# Side-chain preferences of a minibinder against an Rsd/AlgQ family anti-sigma factor

A tyrosine projecting from a helix marks one end of the site studied here, on an Rsd/AlgQ family anti-sigma factor from Gammaproteobacteria. Beside it lie further aromatic rings, then a patch of small side chains bordered by aspartates. The structures and binding effects described below are model predictions, and experiments might show otherwise.

Target sequence: MASDQPTSTDRRARSKERMAGLVSSRNETLALYSNLASNRPYTAGDQTEEMVRRFCQALVDYAATAHFQLYRYIVENKERRQAVLALAEQVYPQIAATTDAILDFNDRYDVAPLETRIGDLADDLSQLGELLADRIQLEDQVIEALDGAR

Starting minibinder, 67 residues: MSELEEALFESFFKLYQKPPRTKEVRYDFVEFLAELLGISEEEARDMLESGMSFEELAEEYRRRRRR

The two are predicted to dock like this:
């Protein structure tokens, strides 16, 4: 373990690394989404199942990464930045709703055999893509507020 | 703030039911729970590894927030 109590400079460096990790996780998820969405028509088979599994795994990793970055942002700024706190309170319920939808998608495609859901996949991906765009916009509002807060 | 923290806890529990594959993100679950409950990371890890149900975790959260 590093030092028992990191300095304020160390905390800033770690926060910046975590934000880069969020962006990296998001970009991986979007790349996998794009590959899957462009691979129509869908047939149940090993290749499609592997693409769906990879996407579902990246999706959960992204949602978790984003959750912890939002939490840390709120905790680190709640006493200093009333505007940041107000923004978090305003956007977090919407982000949480997108988390619910992400987990629903994951339950459909990670848990159940693909053959039972393959007929729904195109529509489910279209709806998920719109949801991810909405979530990214909400996340970027928080990231921009962090950069502009001081 | 209490309302936002409760919403964060609910999201934490939902995400915990589908734990991510990376070790860094799994460590973040431990750190988050420890901060939320005001307990050590060792105790938080023990709670998560014990397989506590959502109801058990929610009751512990309410208990510690009421102290």
């Amino acid at each position: 373990m590093a030092s028992d109590q990191p300095t304020s400079t160390d905390r800033r460096a770690r926060s910046k690394e975590r934000m880069a990790g969020l962006v990296s996780s998001r970009n991986e998820t979007l790349a996998l989404y794009s590959n899957l969405a462009s691979n129509r028509p869908y047939t149940a088979g090993d290749q499609t199942e592997e693409m769906v599994r990879r996407f579902c795994q990246a999706l959960v990793d992204y949602a978790a990464t984003a959750h912890f970055q939002l939490y840390r942002y709120i905790v680190e700024n709640k006493e200093r930045r009333q505007a940041v706190l107000a923004l978090a309170e305003q956007v977090y319920p919407q982000i949480a709703a997108t988390t619910d939808a992400i987990l629903d998608f994951n339950d459909r495609y990670d848990v159940a055999p693909l053959e039972t859901r393959i007929g729904d996949l195109a529509d489910d991906l279209s709806q998920l893509g719109e949801l991810l765009a909405d979530r990214i916009q909400l996340e970027d509002q928080v990231i921009e507020a962090l950069d502009g807060a001081r | 703030m209490s309302e936002l923290e409760e919403a964060l806890f609910e999201s934490f529990f939902k995400l915990y039911q589908k734990p991510p594959r990376t070790k860094e993100v799994r460590y973040d679950f431990v750190e988050f729970l420890a901060e939320l409950l005001g307990i050590s990371e060792e105790e938080a890890r023990d709670m998560l590894e014990s397989g506590m149900s959502f109801e058990e975790l929610a009751e512990e959260y309410r208990r510690r927030r009421r102290r």

In this discussion, residues numbered 57 or higher are the target's, and all others are the binder's. The binder's first helix runs from that tyrosine, Y92, past H67 and A64 toward D107, while its second helix covers F68 and Y71. Each mutant is made from, and compared with, the best design so far, called the working design.

## The two helices and the aromatic surface

The first mutant changes E to H at position 35 and L to I at position 36, both in the second helix. E35 only grazes target Y71 and R72, and L36 grazes Y71. Predicted binding is essentially unchanged, and the mutations are not kept. H35 rests against Y71 and hydrogen-bonds to it, while I36 makes no lasting contact, so an added hydrogen bond need not improve a design.

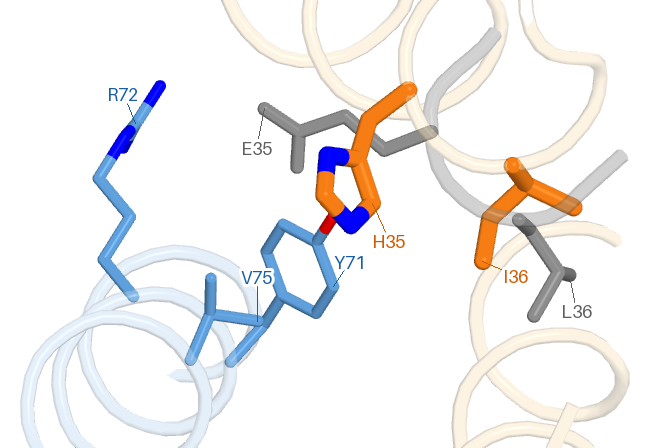
E to H at position 35 and L to I at 36, with old side chains gray, new ones orange, and target Y71, R72 and V75 blue. Dashes in these pictures mark polar contacts in a single prediction; a bond that most other predictions lack is treated as absent in the text.

The next combines M to W at position 1, L to M at position 8 and E to G at position 35. Of these, only L8 is well engaged, lying against H67, Y71 and Y92. The set is predicted to be harmless but brings no gain. M8 keeps those partners and adds a backbone hydrogen bond to H67, while the salt bridge from E5 to K78 disappears. Methionine appears to be an adequate hydrophobic substitute here.

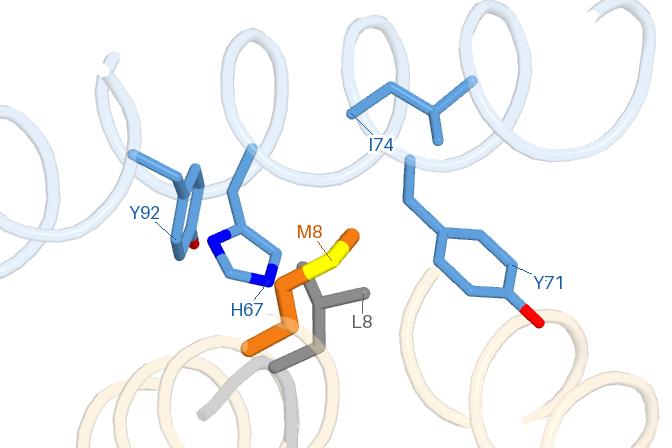
L to M at position 8, with target H67, Y71, I74 and Y92.

L to M at position 4 is paired with F to K at position 29. L4 sits among I74, A88, E89 and Y92, and F29 meets F68. The mutant is predicted to bind more weakly and cannot be placed reliably on the target. A charge beside the F68 ring is a plausible cause, although the methionine may contribute.

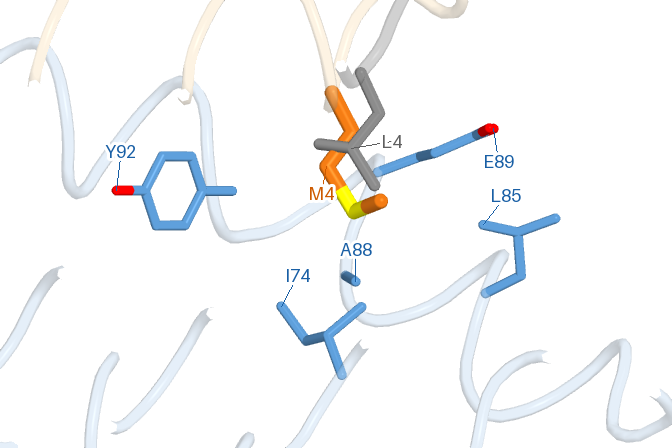
L to M at position 4, with target I74, A88, E89 and Y92.

Another mutant carries L to Q at position 4, L to E at position 15 and Y to W at position 27. L4 adjoins Y92, L15 covers A63, A64, H67 and T99, and Y27 has no regular target partner. The combination is computed to be unfavorable, with no well-defined arrangement of the complex. Making both leucines polar probably removes much of the first helix's hydrophobic face.

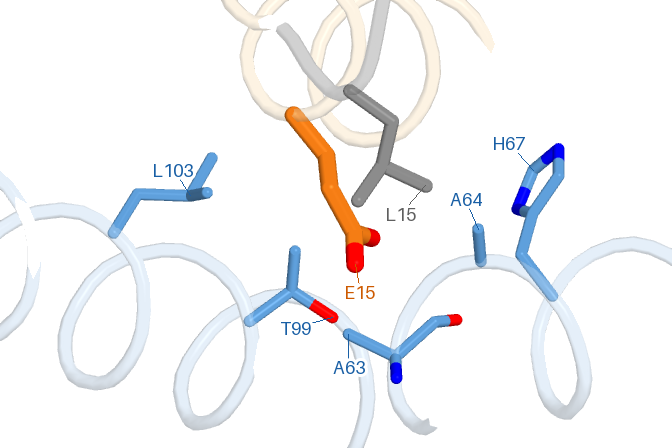
L to E at position 15, overlaid on the working design's pose, with target A63, A64, H67, T99 and L103.

E to K at position 5 and A to I at position 7 come with F to D at position 12 and P to K at position 20. E5 pairs with K78, A7 touches Y92, F12 lies on F68, and P20 stays clear of the target. The modelled interaction gets weaker, and its geometry is uncertain. Aspartate against an aromatic surface could be responsible, as could repulsion between K5 and K78.

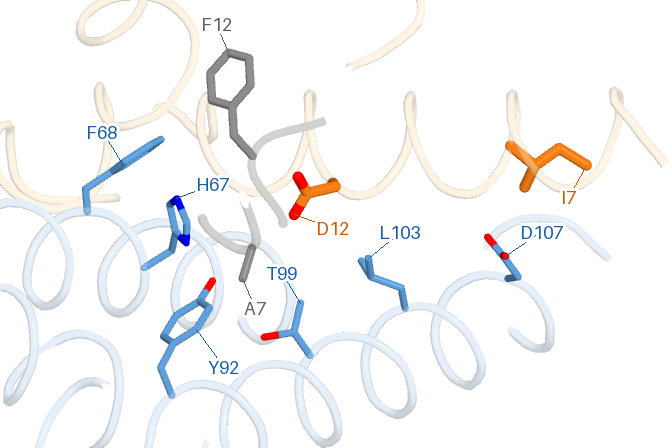
F to D at position 12 and A to I at 7, overlaid on the working design's pose, with target H67, F68 and Y92.

## The charged rim and the central patch

The starting sequence, still the working design, next receives R to Y at position 21 and E to W at position 31. R21, in the loop between the helices, touches Q57 and forms a salt bridge with D61, while E31 forms another with R72. The exchange is predicted to be tolerated, without benefit. Y21 lies against V60 and W31 against R72, and E5 releases K78. Either the new packing compensates, or these salt bridges contribute little.

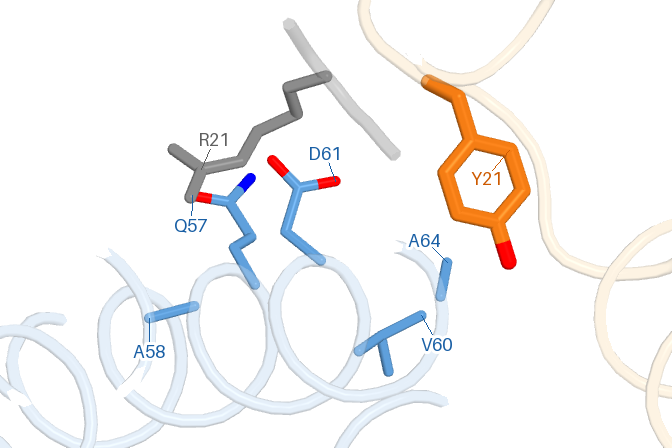
R to Y at position 21, with target Q57, V60 and D61.

L to K at position 15 and F to M at position 32 alter the leucine over A63, A64, H67 and T99 and the ring that meets F68 and Y71. This mutant is predicted to bind much more weakly, and no dependable placement emerges. Both charges tried at position 15 accompany a loss, which suggests that the patch beneath needs a nonpolar cover.

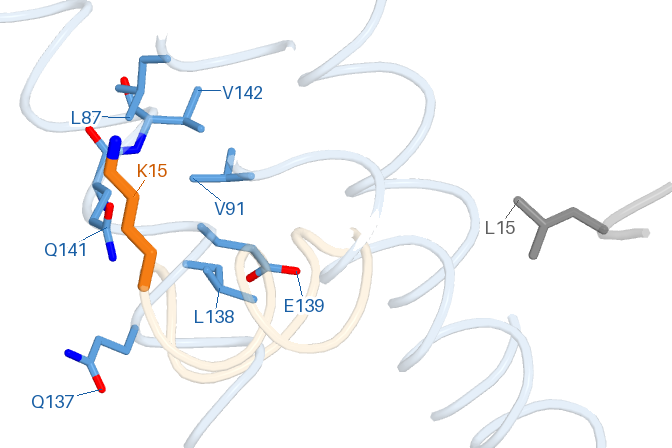
L to K at position 15, overlaid on the working design's pose, with target L87, V91, L138 and V142.

S to G at position 11 removes a hydroxyl that hydrogen-bonds to Y92, and F to L at position 32 replaces the ring beside F68 and Y71. The modelled interaction holds steady. G11 just brushes H67, and L32 retains only Y71. Neither the hydroxyl nor the ring seems essential.

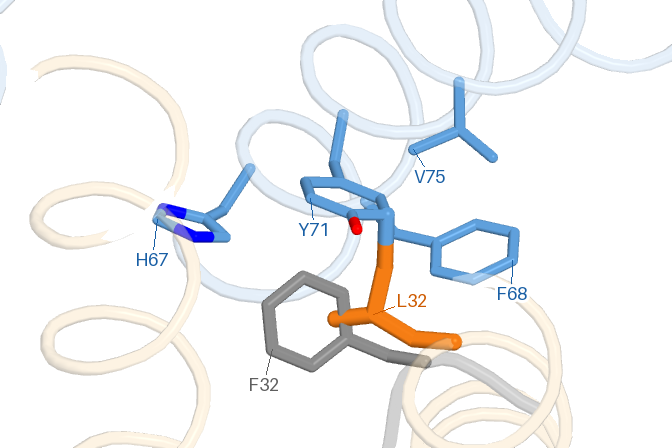
F to L at position 32, with target H67, F68, Y71 and V75.

L to M at position 8 returns alongside E to M at position 35, replacing a leucine among H67, Y71 and Y92 and a glutamate at the fringe of Y71 and R72. The computed effect is neutral. Both methionines touch Y71, and M8 keeps Y92 but not H67. Extra nonpolar contact from position 35 apparently offers little.

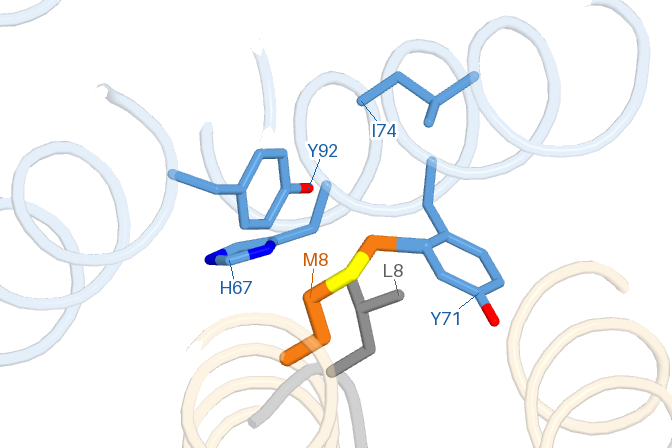
L to M at position 8, shown beside target H67, Y71, I74 and Y92.

The following mutant has M to F at position 1, K to R at position 18, D to E at position 28 and F to A at position 32. M1 is free of the target, K18 touches V60 and L103 and pairs with D107, D28 meets F68, and F32 spans F68 and Y71. The set is predicted to be harmless, and the working design stays as it is. R18 preserves the L103 contact and the salt bridge, E28 and A32 touch F68, and F1 remains unengaged. Conserved charges probably ease the exchange, and position 32 seems undemanding about size.

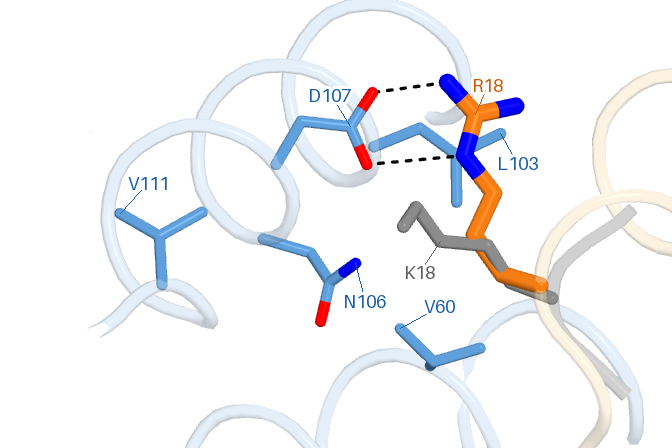
K to R at position 18, with target V60, L103 and D107.

## The surfaces around Y92 and A64

A to I at position 7 and L to I at position 8 are combined with F to G at position 12 and F to M at position 32. A7 and L8 flank Y92, with L8 also on H67 and Y71, while both phenylalanines meet F68. The mutant is predicted to bind more tightly and becomes the working design.

I7 reaches P93, I8 keeps Y71 and Y92 and forms a backbone hydrogen bond to H67, and M32 spans F68 and Y71. G12 makes only glancing contact. Elsewhere V25 gains A64, while E5 loses K78 and S11 its bond to Y92. Removing the ring at position 12 may let the helices settle closer, but no mutation can be credited individually.

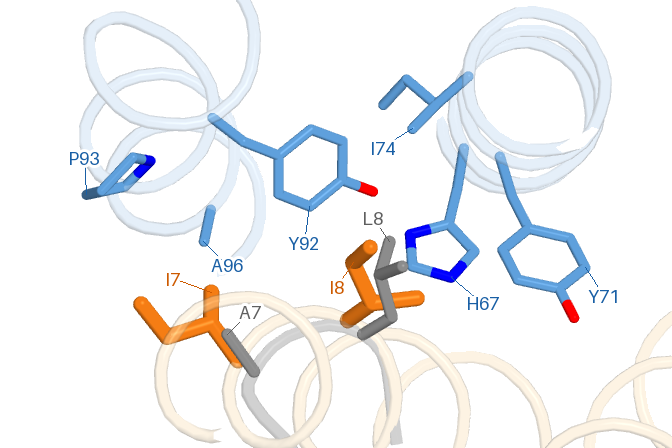
L to I at position 8 and A to I at 7, with target H67, Y71, Y92 and P93.

On this background come L to F at position 4 and P to L at position 19. L4 now touches A88, E89 and Y92, whereas the loop proline has no persistent contact. The pair is computed to be favorable and is carried forward. F4 extends to I74 as well, and L19 covers V60 and A64. In the loop, K23 forms a salt bridge with D61 as R21 leaves Q57 and D61. Added hydrophobic contact at either end of the first helix could explain the gain.

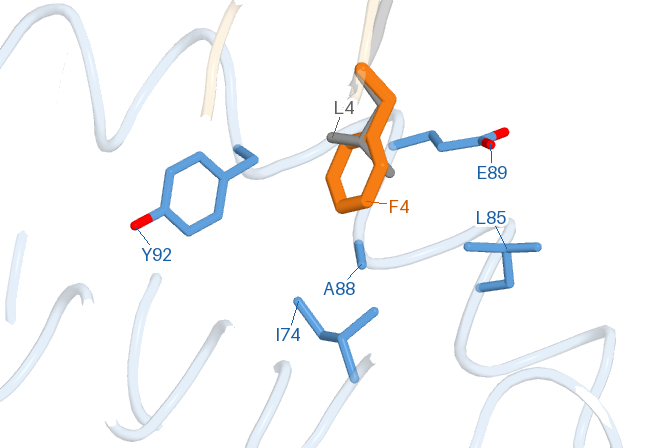
L to F at position 4, with target I74, A88, E89 and Y92.

I to V at position 7, K to E at position 14 and F to Y at position 29 affect contacts with Y92 and P93, a salt bridge with D100, and packing against F68, respectively. Predicted binding stays level, and the mutant is set aside. V7 barely reaches the target, E14 sits near the like-charged D100, and Y29 keeps F68. I8 loses its packing against H67 and E35 a hydrogen bond to Y71. New contacts from F9 to Y71 and D28 to Q69 may offset these costs.

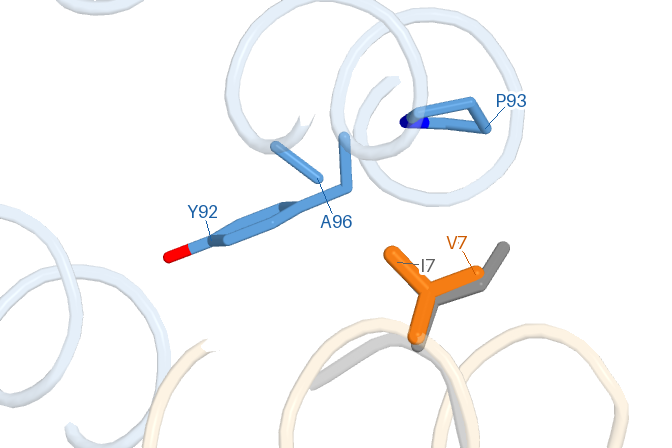
I to V at position 7, with target Y92, P93 and A96.

Next are S to T at position 11, V to L at position 25 and L to Q at position 33. S11 skims H67, A96 and T99, V25 touches A64, and L33 lacks a target partner. The modelled interaction gets stronger, and all three mutations are retained. T11 fits against H67 and T99, L25 bridges A64 and F68, and Q33 stays unengaged. F29 gains A64 and H67, and M32 gains H67, though L19 leaves V60 and K23 packs less against D61. The slightly larger side chains at 11 and 25 plausibly fill spare room in the central interface.

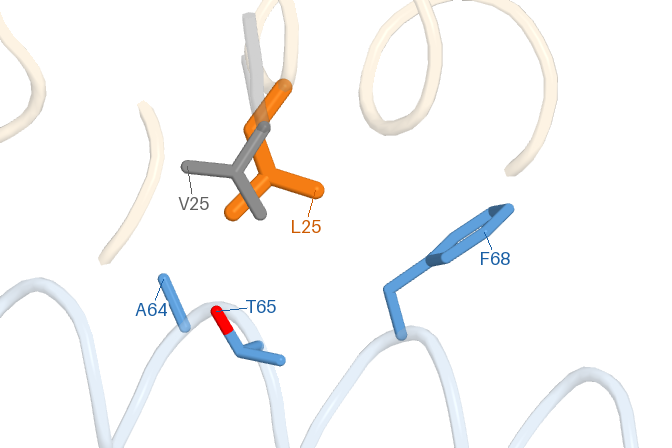
V to L at position 25, with target A64, T65 and F68.

## The loops and the helical faces around H67 and F68

R to P at position 21 and S to T at position 53 change loop residues that have no sustained target contact in the working design. The pair is predicted to be advantageous and is adopted. Neither new residue engages the target, and a backbone hydrogen bond from G12 to H67 is lost, so the contacts do not explain the result. Stiffening of the loop by proline is one possibility.

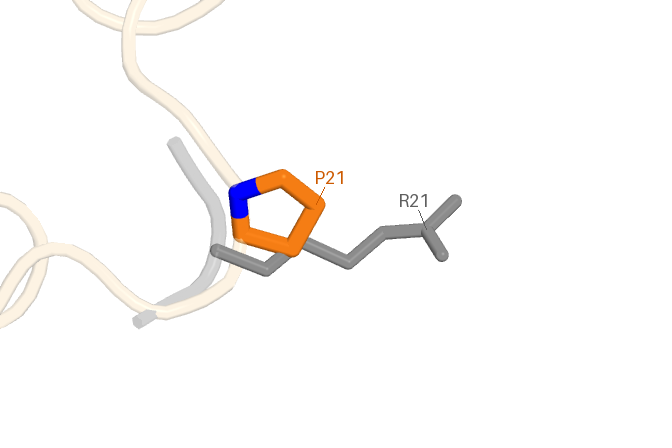
R to P at position 21, with no target residue near enough to draw.

T to N at position 11 and L to F at position 19 accompany D to W at position 28 and E to Y at position 31. T11 lies on H67 and T99, L19 on A64 and D28 on F68, while E31 pairs with R72. The set is predicted to be severely damaging, leaving the binder without a reliable position. The new rings may crowd the interface, or asparagine may fit poorly. The earlier tolerance of tryptophan makes position 31 a less likely cause.

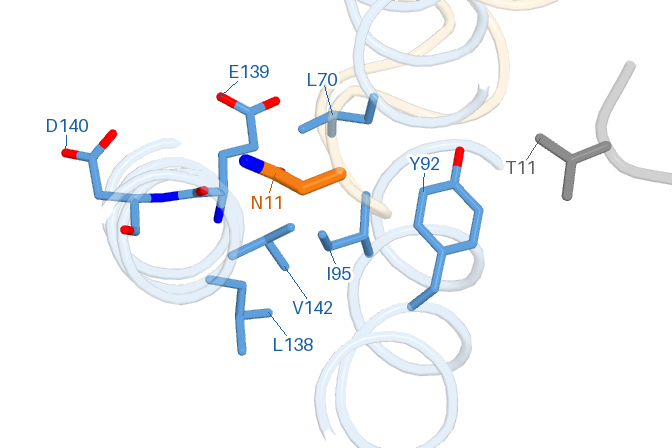
T to N at position 11, overlaid on the working design's pose, with target L70, Y92, I95 and L138.

A further mutant joins K to A at position 23, L to F at position 25, D to G at position 28 and F to L at position 29. K23 pairs with D61, and the other residues together cover A64, H67 and F68. The result is computed to be strongly unfavorable. The salt bridge is gone, F25 meets T65 and F68, and G28 and L29 scarcely reach the target. L19 regains V60, but L15 loses L103. Thinner packing over A64 and H67 is a likely cause, and glycine may also loosen the helix.

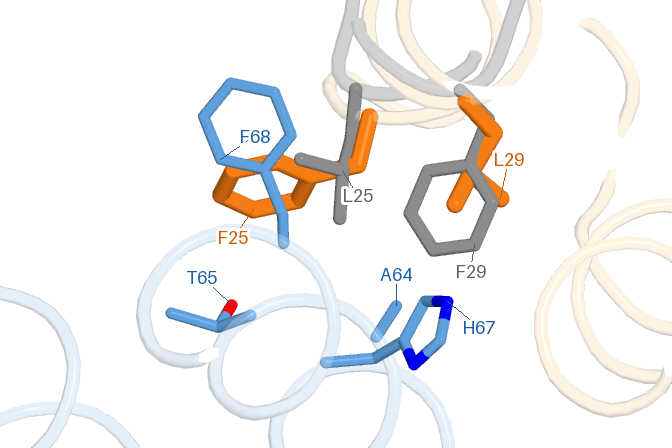
L to F at position 25 and F to L at 29, with target A64, T65, H67 and F68.

F to S at position 4, G to D at position 12 and D to L at position 28 replace the ring among I74, A88, E89 and Y92, the glycine near H67, and the aspartate on F68. The modelled interaction gets far weaker, and no trustworthy contacts can be assigned. Serine probably leaves the hollow beside Y92 unfilled, while D12 would again bring a charge toward the aromatic surface.

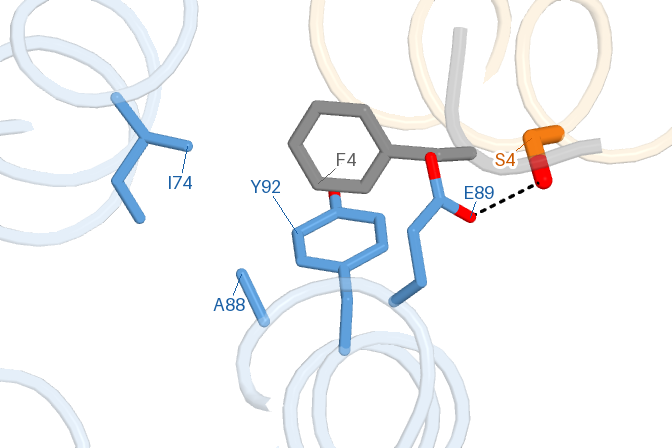
F to S at position 4, with target I74, A88, E89 and Y92.

L to I at position 36 is paired with E to Q at position 56. L36 now rests on Y71, and E56, in the fourth helix, is outside the interface. The mutations are predicted to be tolerated, with no gain, and are not kept. I36 maintains the Y71 contact, suggesting that either isomer serves at this edge.

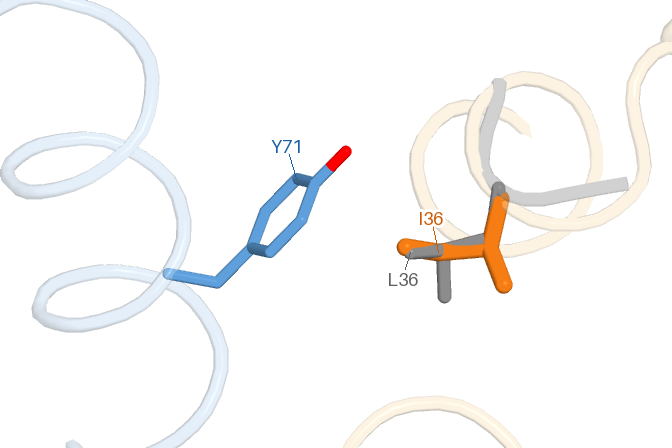
L to I at position 36, with target Y71.

## The interface as a whole

The best design overall is the working design that acquired P21 and T53. It also carries F4, I7, I8, T11, G12, L19, L25, M32 and Q33, and it is predicted to bind much more tightly than the start, through a confidently modelled interface.

Final sequence: MSEFEEIIFETGFKLYQKLPPTKELRYDFVEMQAELLGISEEEARDMLESGMTFEELAEEYRRRRRR

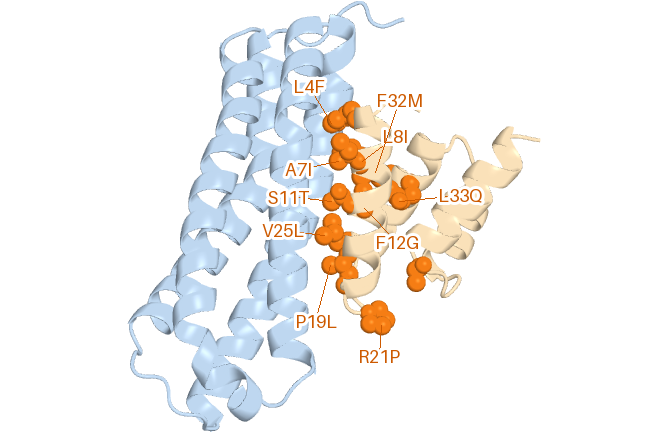
The final complex, with the target pale blue, the binder pale orange, and side chains that differ from the start as orange spheres.

Because every mutant combines mutations, preferences at single positions remain inferences. The predictions favor a continuous hydrophobic face on the first helix: a large nonpolar residue such as phenylalanine at position 4, aliphatic residues at 7 and 8 around target Y92, threonine at 11, and leucine at 15 over A63, A64 and H67. Glycine suits position 12 in this setting. Leucines at 19 and 25 and an aromatic ring at 29 complete the cover of A64, H67 and F68.

Position 28 fares best with an acidic residue, whereas 32 accepts nonpolar side chains of varied size and 35 is permissive. At the rim, binder K14, K18, K23 and E31 complement target D100, D107, D61 and R72, although the salt bridges from 14 and 31 appear dispensable. The predictions argue against polar residues at 4, charges at 12, 15 or 29, and adding several bulky rings or stripping several side chains at once around target A64 and F68.